Student: A tyrosine sits on a helix of this site, with arginines and small residues for neighbours. The target is a PadR family transcriptional regulator from a Gemmatimonadota bacterium, and the design is a 68-residue minibinder.

Target: MGREGYLGEFEQMLLLAAMRLEDEAYGAALMQELETRVGRAVSRGSVYVTLDRLEDKGWIASEISSSRPGRGERSRRIIRVTREGVAALKKSRGALLNLWDGLEDALDAR

Starting design: DLEERIEAFASKYIDRIKAALASGELTDEDLDAAFVEVFDNVSDEDDDFLQVNATLVFRYLKREIRSQ

Here is the predicted structure of the unmutated complex.
């Protein structure tokens, strides 16, 4: 992964949504989780493109579920955040928190 | 055969993706933007296929577009 692996905002959102959903982290559920938490519509194409990018980087892995809660015969690709993905999240969160440090009063005043 | 299904699915979209790229270079950003544009507006049936197979579909499409 290396130190060039800072996450974009949407990448962070998807990884966090996948972690919250655990063994239910599939495409439609990820979209719904993001829309609920962020409060606005999420582009379907952006989800698929971003998941592909995260998998290429090794930050997620996926598997086909043989259990089908709800829809009978449908298989789902379940997304899991890898150890490397968690490390990338921690790095990006830490950097952002360092940048936020001390700015709460300035943001409230403006 | 999964590979044949991936190719058949991707073939439905290859021309639309090429059209979305017509004025751009083949950067990763241009390909991503074209994929976003094209795959935002798919049928429910096609979305069901993508929820399982998008990674393989995208790999196939990127390979086909870059080989041209």
């Amino acid at each position: 992964m290396g130190r060039e692996g800072y996450l974009g905002e949407f990448e962070q959102m998807l990884l966090l949504a996948a972690m919250r959903l655990e063994d239910e982290a599939y495409g439609a559920a990820l979209m719904q989780e993001l829309e609920t938490r962020v409060g606005r519509a999420v582009s379907r194409g952006s989800v698929y493109v971003t998941l592909d990018r995260l998998e290429d980087k090794g930050w997620i892995a996926s598997e086909i579920s043989s259990s089908r809660p709800g829809r009978g015969e449908r298989s789902r690709r379940i997304i899991r955040v890898t150890r490397e993905g968690v490390a990338a999240l921690k790095k990006s969160r830490g950097a952002l928190l360092n940048l936020w440090d001390g700015l709460e009063d300035a943001l409230d005043a403006r | 055969d999964l590979e044949e299904r991936i190719e058949a699915f991707a073939s439905k979209y290859i021309d639309r993706i090429k059209a979305a790229l017509a004025s751009g270079e083949l950067t990763d950003e241009d390909l991503d933007a074209a994929f976003v544009e094209v795959f935002d507006n798919v049928s429910d049936e096609d979305d069901d296929f993508l929820q399982v197979n998008a990674t393989l579909v995208f790999r196939y499409l990127k390979r086909e577009i870059r080989s041209q």

How do they meet?

Tutor: Every structure and outcome here is a model's prediction, plausible but untested by experiment. That tyrosine, the target's Tyr48, lies against Leu50, Gln51, Ala54 and Phe58 of the binder's third helix. The binder's second helix covers the target's Gly45, Ser46 and Val49.

Student: What happens with arginine in place of the binder's Asn53 and phenylalanine in place of Lys62?

Tutor: Predicted binding is greatly reduced. Lys62, on the third helix, forms a salt bridge with the target's Asp52, while Asn53 grazes its Arg77, which might repel an arginine. The mutant cannot be placed reliably, so the cause is uncertain. The start remains our working design.

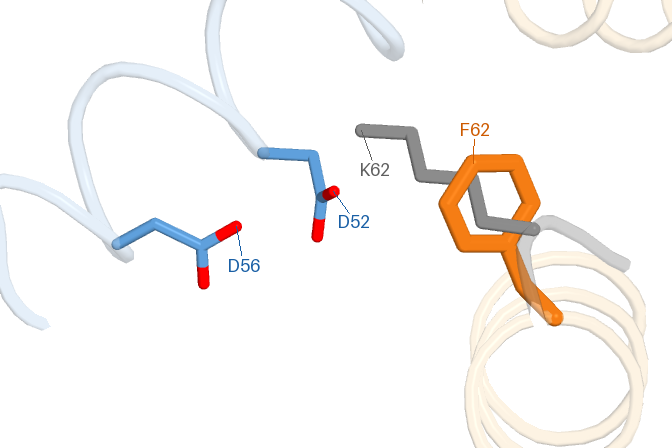
Phenylalanine in place of Lys62 near the target's Asp52 and Asp56, with the old side chain gray, the new one orange and target residues blue. Only one of the repeated predictions is pictured each time, with dashes for its possible hydrogen bonds; the discussion ignores those that don't recur across predictions.

Student: And glutamate in place of Gln51, with serine in place of Thr55?

Tutor: That is a predicted gain, and both mutations enter the working design. Position 51 trades the target's Tyr48 for contact with its Tyr26 and a salt bridge to Arg76. The hydrogen bond from position 55 moves from the target's Glu55 to Asp52. An acid plausibly suits the arginine-rich strand, though either mutation could be responsible. Lys62 loses its salt bridge, which therefore seems dispensable.

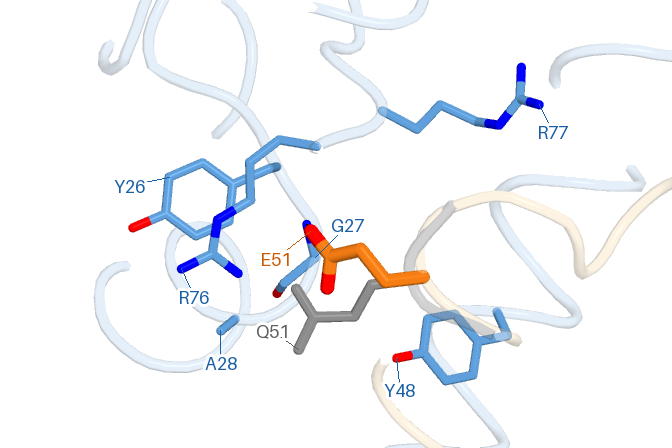
Glutamate in place of Gln51, with the target's Tyr26, Tyr48 and Arg76.

Student: What about tyrosine in place of Asp40 and asparagine in place of Ser55?

Tutor: They are expected to hurt badly, and no dependable bound structure emerges. Asp40, on the second helix, hydrogen-bonds to the target's Arg44 backbone, and Ser55 to its Asp52. Larger side chains may not fit these close polar contacts.

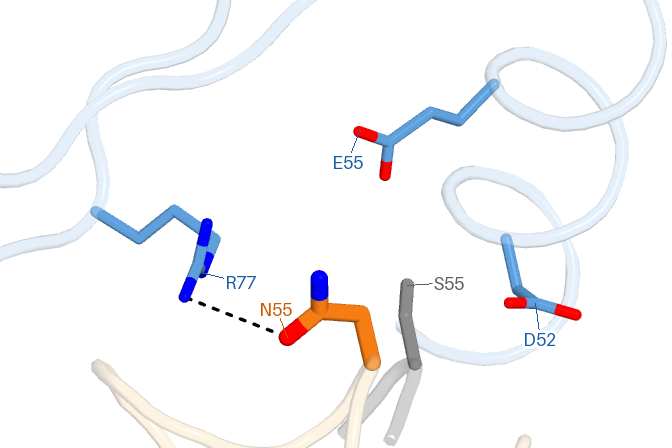
Asparagine in place of Ser55, with the target's Asp52, Glu55 and Arg77.

Student: Suppose tyrosine goes in place of both Asp32 and Glu51?

Tutor: The predicted loss is large. Asp32 touches the target's Val49, and Tyr32 adds its Asp52, Arg53 and Asp56. Tyr51 hydrogen-bonds to the target's backbone at Gly27 and Arg77. However, the Arg76 salt bridge goes, and the binder's Ala54 leaves the target's Tyr48. Those losses may outweigh the new contacts.

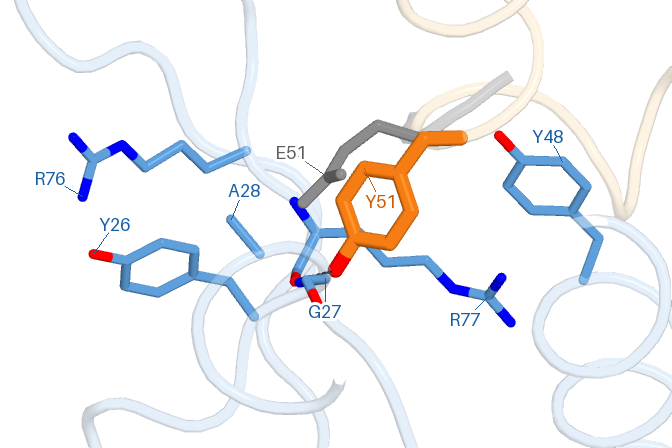
Tyrosine in place of Glu51, with the target's Tyr26, Gly27, Tyr48 and Arg77.

Student: How about tyrosine in place of Phe35 and tryptophan in place of Asp47?

Tutor: This pair is predicted to weaken binding sharply. Asp47, on the third helix, makes a salt bridge with the target's Arg44 and hydrogen bonds with its Tyr48. Tryptophan only rests against those residues and Met31. Tyr35 sits more firmly on the target's Val49, but the binder's Leu50 loses Tyr48, suggesting that added bulk disturbs neighbouring contacts.

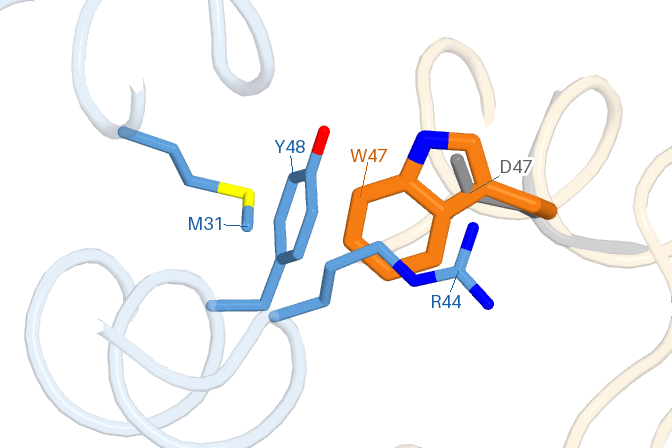
Tryptophan in place of Asp47, with the target's Met31, Arg44 and Tyr48.

Student: What does lysine in place of Glu51 do, alongside tyrosine in place of Phe58?

Tutor: Predicted binding falls steeply. Lysine loses the target's Tyr26 and Arg76, as might be expected of a positive charge near arginines. Phe58 spans the target's Tyr48, Val49 and Asp52, whereas Tyr58 keeps only Asp52.

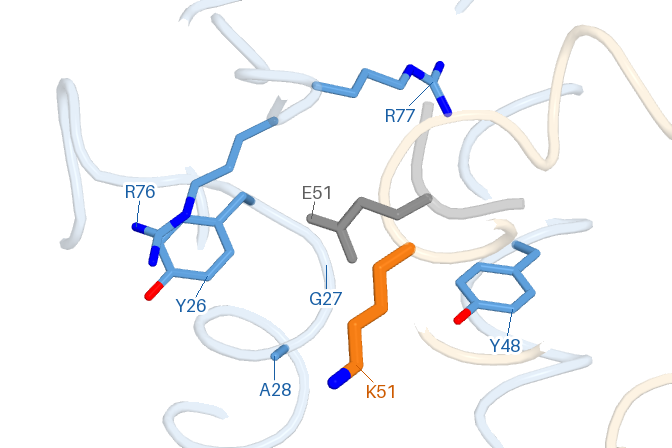
Lysine in place of Glu51, with the target's Tyr26, Arg76 and Arg77.

Student: And glutamine in place of Glu51, again with tyrosine in place of Phe58?

Tutor: This too is a large predicted loss. Glutamine hydrogen-bonds to the target's Tyr48 and its backbone at Gly27 and Ala28, but cannot form the salt bridge. Tyr58 again misses Tyr48. That makes the added hydroxyl a suspect, though neither mutant isolates it.

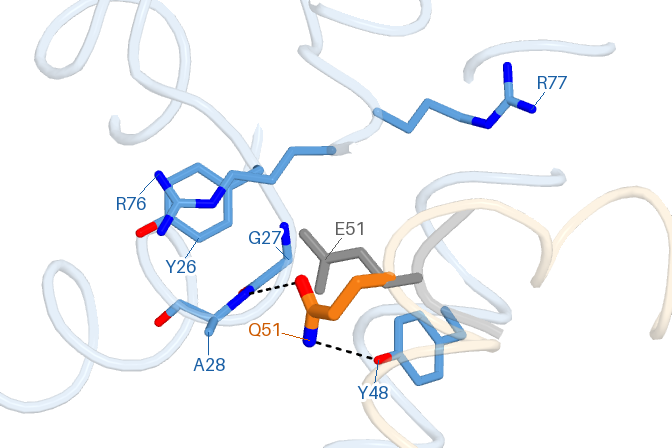
Glutamine in place of Glu51, with the target's Gly27, Ala28 and Tyr48.

Student: What if tyrosine in place of Phe35 comes with glutamine in place of Asp47?

Tutor: Predicted binding is reduced. Tyr35 again settles on the target's Val49, while glutamine touches its Arg44 without a salt bridge, and the binder's Ser55 loses its hydrogen bond. The tryptophan mutant also carries Tyr35 and fares worse, so glutamine appears the better tolerated at position 47.

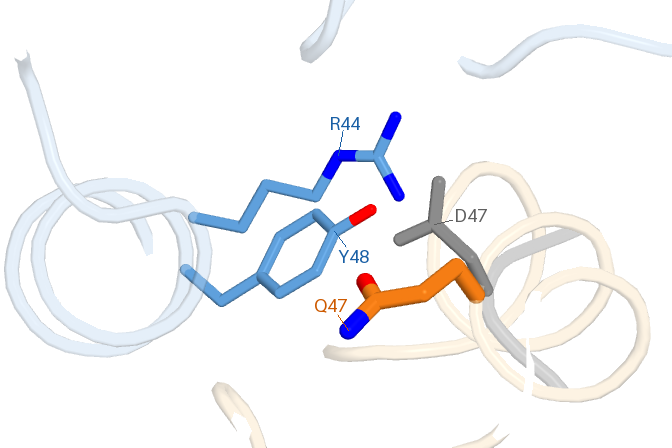
Glutamine in place of Asp47, with the target's Arg44 and Tyr48.

Student: How do histidine in place of Val36 and serine in place of Val52 fare?

Tutor: They are expected to hurt severely, leaving the binder's placement uncertain. Val36 fits against the target's Gly45, Ser46 and Val49, where histidine may be too large. Val52 lies on the target's Ser75 and bonds through its backbone to Arg77; serine would offer that strand less nonpolar surface.

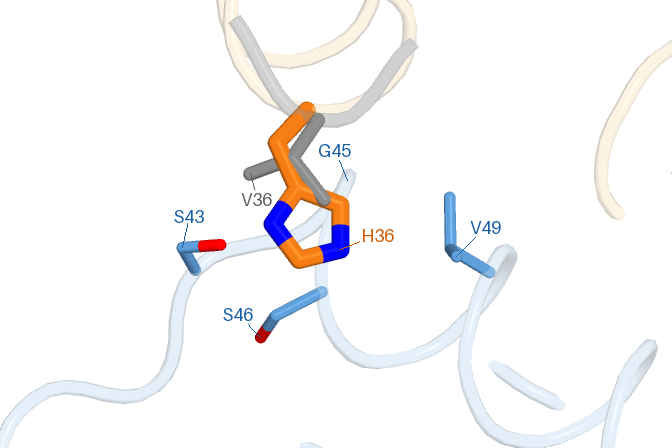
Histidine in place of Val36, with the target's Gly45, Ser46 and Val49.

Student: And serine in place of Glu29, with tyrosine in place of Glu51?

Tutor: Predicted binding is much reduced. Glu29, on the second helix, only brushes the target's Arg53, and serine makes no lasting contact. Tyr51 exchanges the target's Tyr26 and Arg76 for Gly27 and Tyr48. Both Tyr51 mutants lose the salt bridge, which suggests a shared cause.

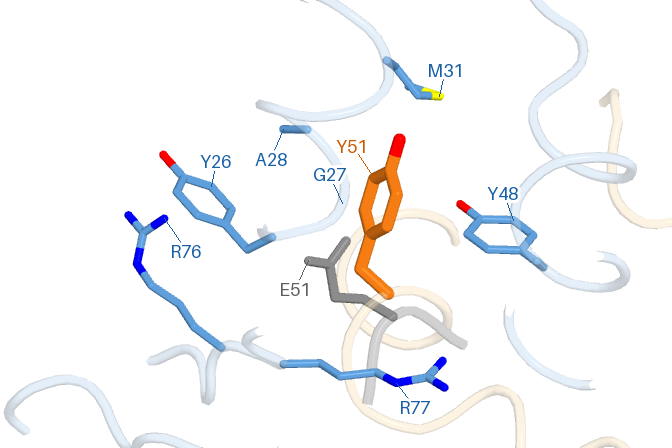
Tyrosine in place of Glu51, with the target's Gly27, Tyr48 and Arg76.

Student: What comes of glutamine in place of Asp32 and tryptophan in place of Phe58?

Tutor: A large predicted loss. Position 32 still touches the target's Val49, but Trp58 loses its Tyr48, and the binder's Val36 comes off Val49. The larger ring may alter how the binder sits on this helix.

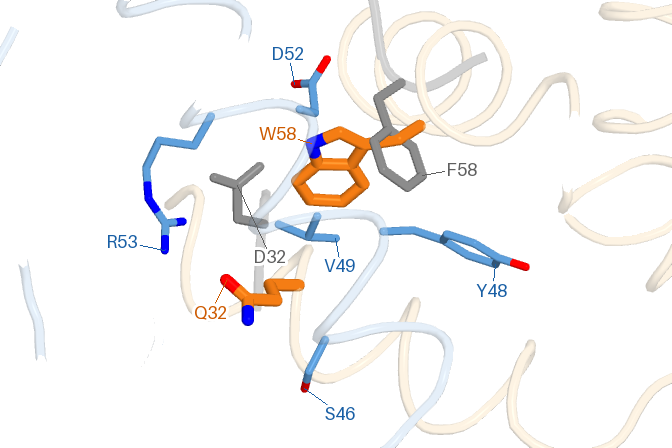
Tryptophan in place of Phe58 and glutamine in place of Asp32, with the target's Tyr48, Val49 and Asp52.

Student: What about glutamine in place of Asp47 with isoleucine in place of Arg59?

Tutor: That is predicted to weaken binding. Glutamine replaces the salt bridge to the target's Arg44 with a hydrogen bond and loses the side-chain bond to its Tyr48. Isoleucine gives up only a faint contact with the target's Asp56, so position 47 is the likelier cause.

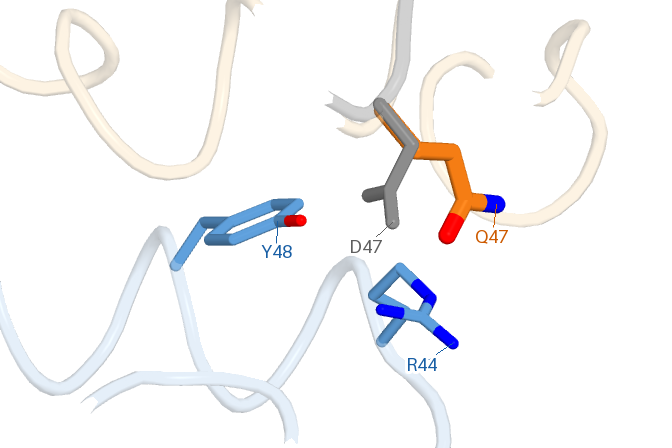
Glutamine in place of Asp47, beside the target's Arg44 and Tyr48.

Student: And tryptophan in place of Val52, with glutamate in place of Asn53?

Tutor: Expected binding drops a long way. Tryptophan lies on the target's Arg76, losing valine's contact with Ser75 and backbone hydrogen bond to Arg77. Glu53 scarcely reaches the target's Arg74. Perhaps the bulky ring holds the binder's backbone away from the strand.

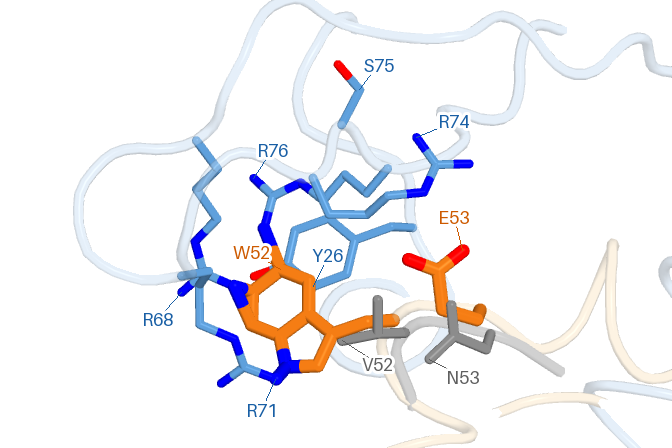
Tryptophan in place of Val52 and glutamate in place of Asn53 near the target's Arg74, Ser75 and Arg76, with the old binder overlaid on the new pose.

Student: What happens with tyrosine in place of Val42 and arginine in place of Phe58?

Tutor: Predicted binding is strongly reduced. Tyr42, in a loop, leans on the target's Arg44, which valine hardly reaches. Arg58 gains a salt bridge with the target's Asp52 but loses Tyr48, as do the hydrogen bonds from the binder's Asp47. A new charge pair seems a poor exchange for contact with that ring.

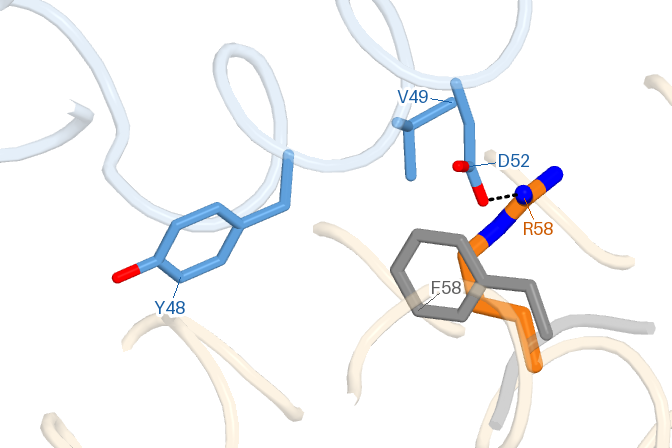
Arginine in place of Phe58, with the target's Tyr48, Val49 and Asp52.

Student: How about tyrosine in place of Asp47 and asparagine in place of Arg59?

Tutor: They are expected to hurt. Tyr47 touches the target's Arg44 and Tyr48 without aspartate's polar bonds, and Asn59 finds no stable partner. The binder's Val36 and Glu51 also lose some packing, so the ring may unsettle the wider fit.

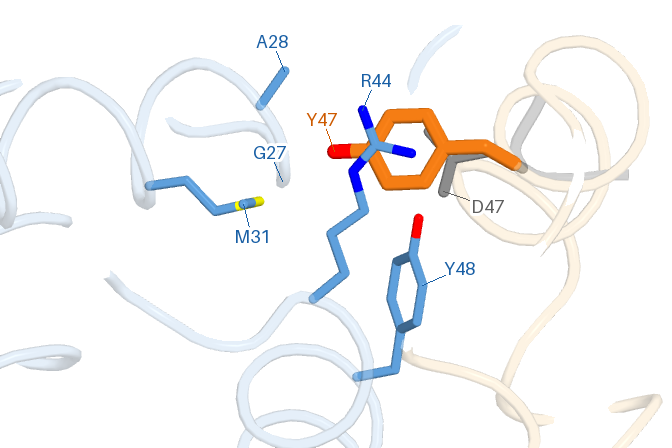
Tyrosine in place of Asp47, with the target's Met31, Arg44 and Tyr48.

Student: And serine in place of Asp40, with aspartate in place of the binder's Ser43?

Tutor: Predicted binding is improved, and both join the working design. Asp40 rests on the target's Ser43 and bonds to its Arg44 backbone; Ser40 instead hydrogen-bonds to that serine and the Gly45 backbone. A small hydroxyl seems to suit the start of this target helix. Asp43, in the binder's loop, makes no lasting contact, though an indirect contribution is possible.

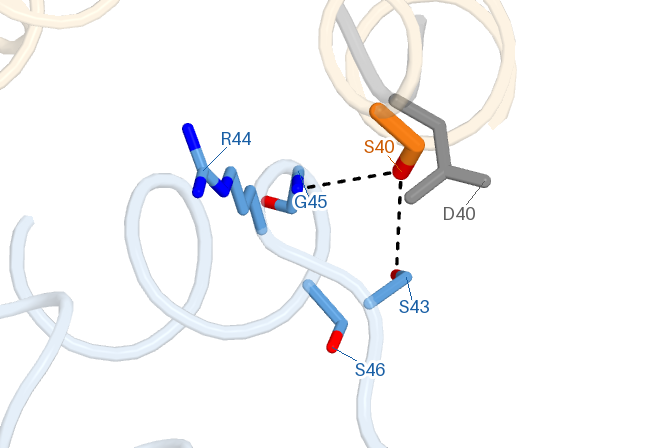
Serine in place of Asp40, with the target's Ser43, Arg44 and Gly45.

Student: What about isoleucine in place of Asp47 and leucine in place of Val52?

Tutor: The pair is predicted to strengthen binding, so the working design takes both. Leucine gives up valine's contact with the target's Ile64 but spreads across Ser75, Arg76 and Arg77, keeping the backbone hydrogen bond. Ile47 simply lies against the target's Arg44, so aspartate's polar bonds are not essential here. Both may suit the nonpolar stems of the arginines, or leucine may be covering a cost at position 47.

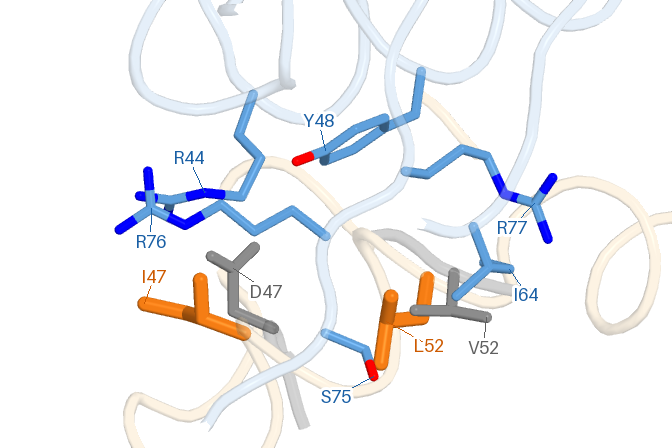
Leucine in place of Val52 and isoleucine in place of Asp47, with the target's Arg44, Ser75, Arg76 and Arg77.

Student: And tyrosine in place of Phe39, with leucine in place of Glu51?

Tutor: The predicted loss is large, with no trustworthy complex to inspect. Phe39, on the second helix, skims the target's Arg44 and Gly45, while Glu51 now lies on its Tyr48. Those contacts alone do not explain the result.

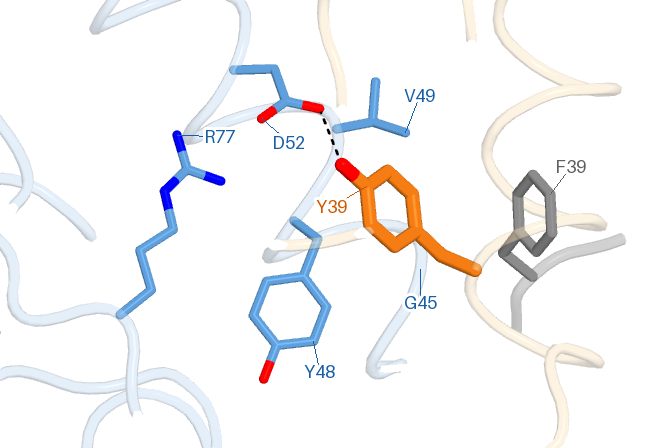
Tyrosine in place of Phe39, with the target's Gly45, Tyr48 and Val49.

Student: Which design comes out best?

Tutor: The working design with Ser40, Asp43, Ile47, Glu51, Leu52 and Ser55. Its predicted binding is greatly improved over the start, and its interface is modelled with confidence.

Final design: DLEERIEAFASKYIDRIKAALASGELTDEDLDAAFVEVFSNVDDEDIDFLELNASLVFRYLKREIRSQ

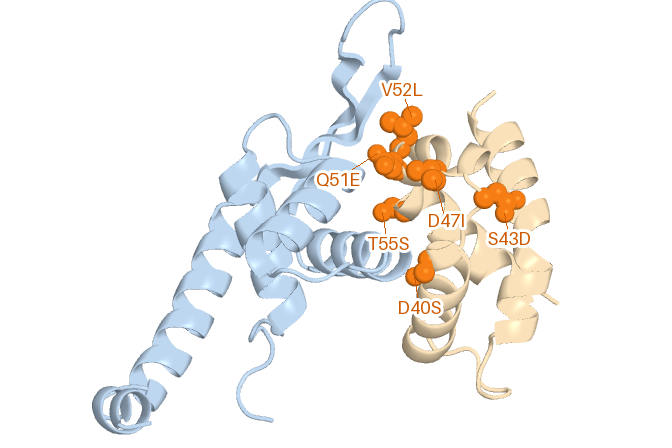
The whole final complex, with the target pale blue, the binder pale orange and side chains that differ from the start as orange spheres.

Student: So what does this target want from a binder?

Tutor: Since the mutations come in pairs, preferences at single positions are inferences. The predictions favor surrounding the target's Tyr48 with the binder's Leu50, Glu51, Ala54 and Phe58, and covering its Val49 with Asp32, Val36 and that same phenylalanine. They favor small hydrogen-bonding side chains at binder positions 40 and 55, facing the target's Ser43 and Asp52. Leucine at 52 suits the target's strand while preserving the backbone bond to Arg77, and in its company isoleucine can replace aspartate at 47.

They disfavor aromatic rings at 47, tryptophan at 52, and tyrosine, tryptophan or arginine at 58, all three of which lose Tyr48. Every mutant replacing Glu51 also fares poorly, although its salt bridge is absent from the final model. Above all, avoid adding contacts at the expense of the packing around the target's Tyr48.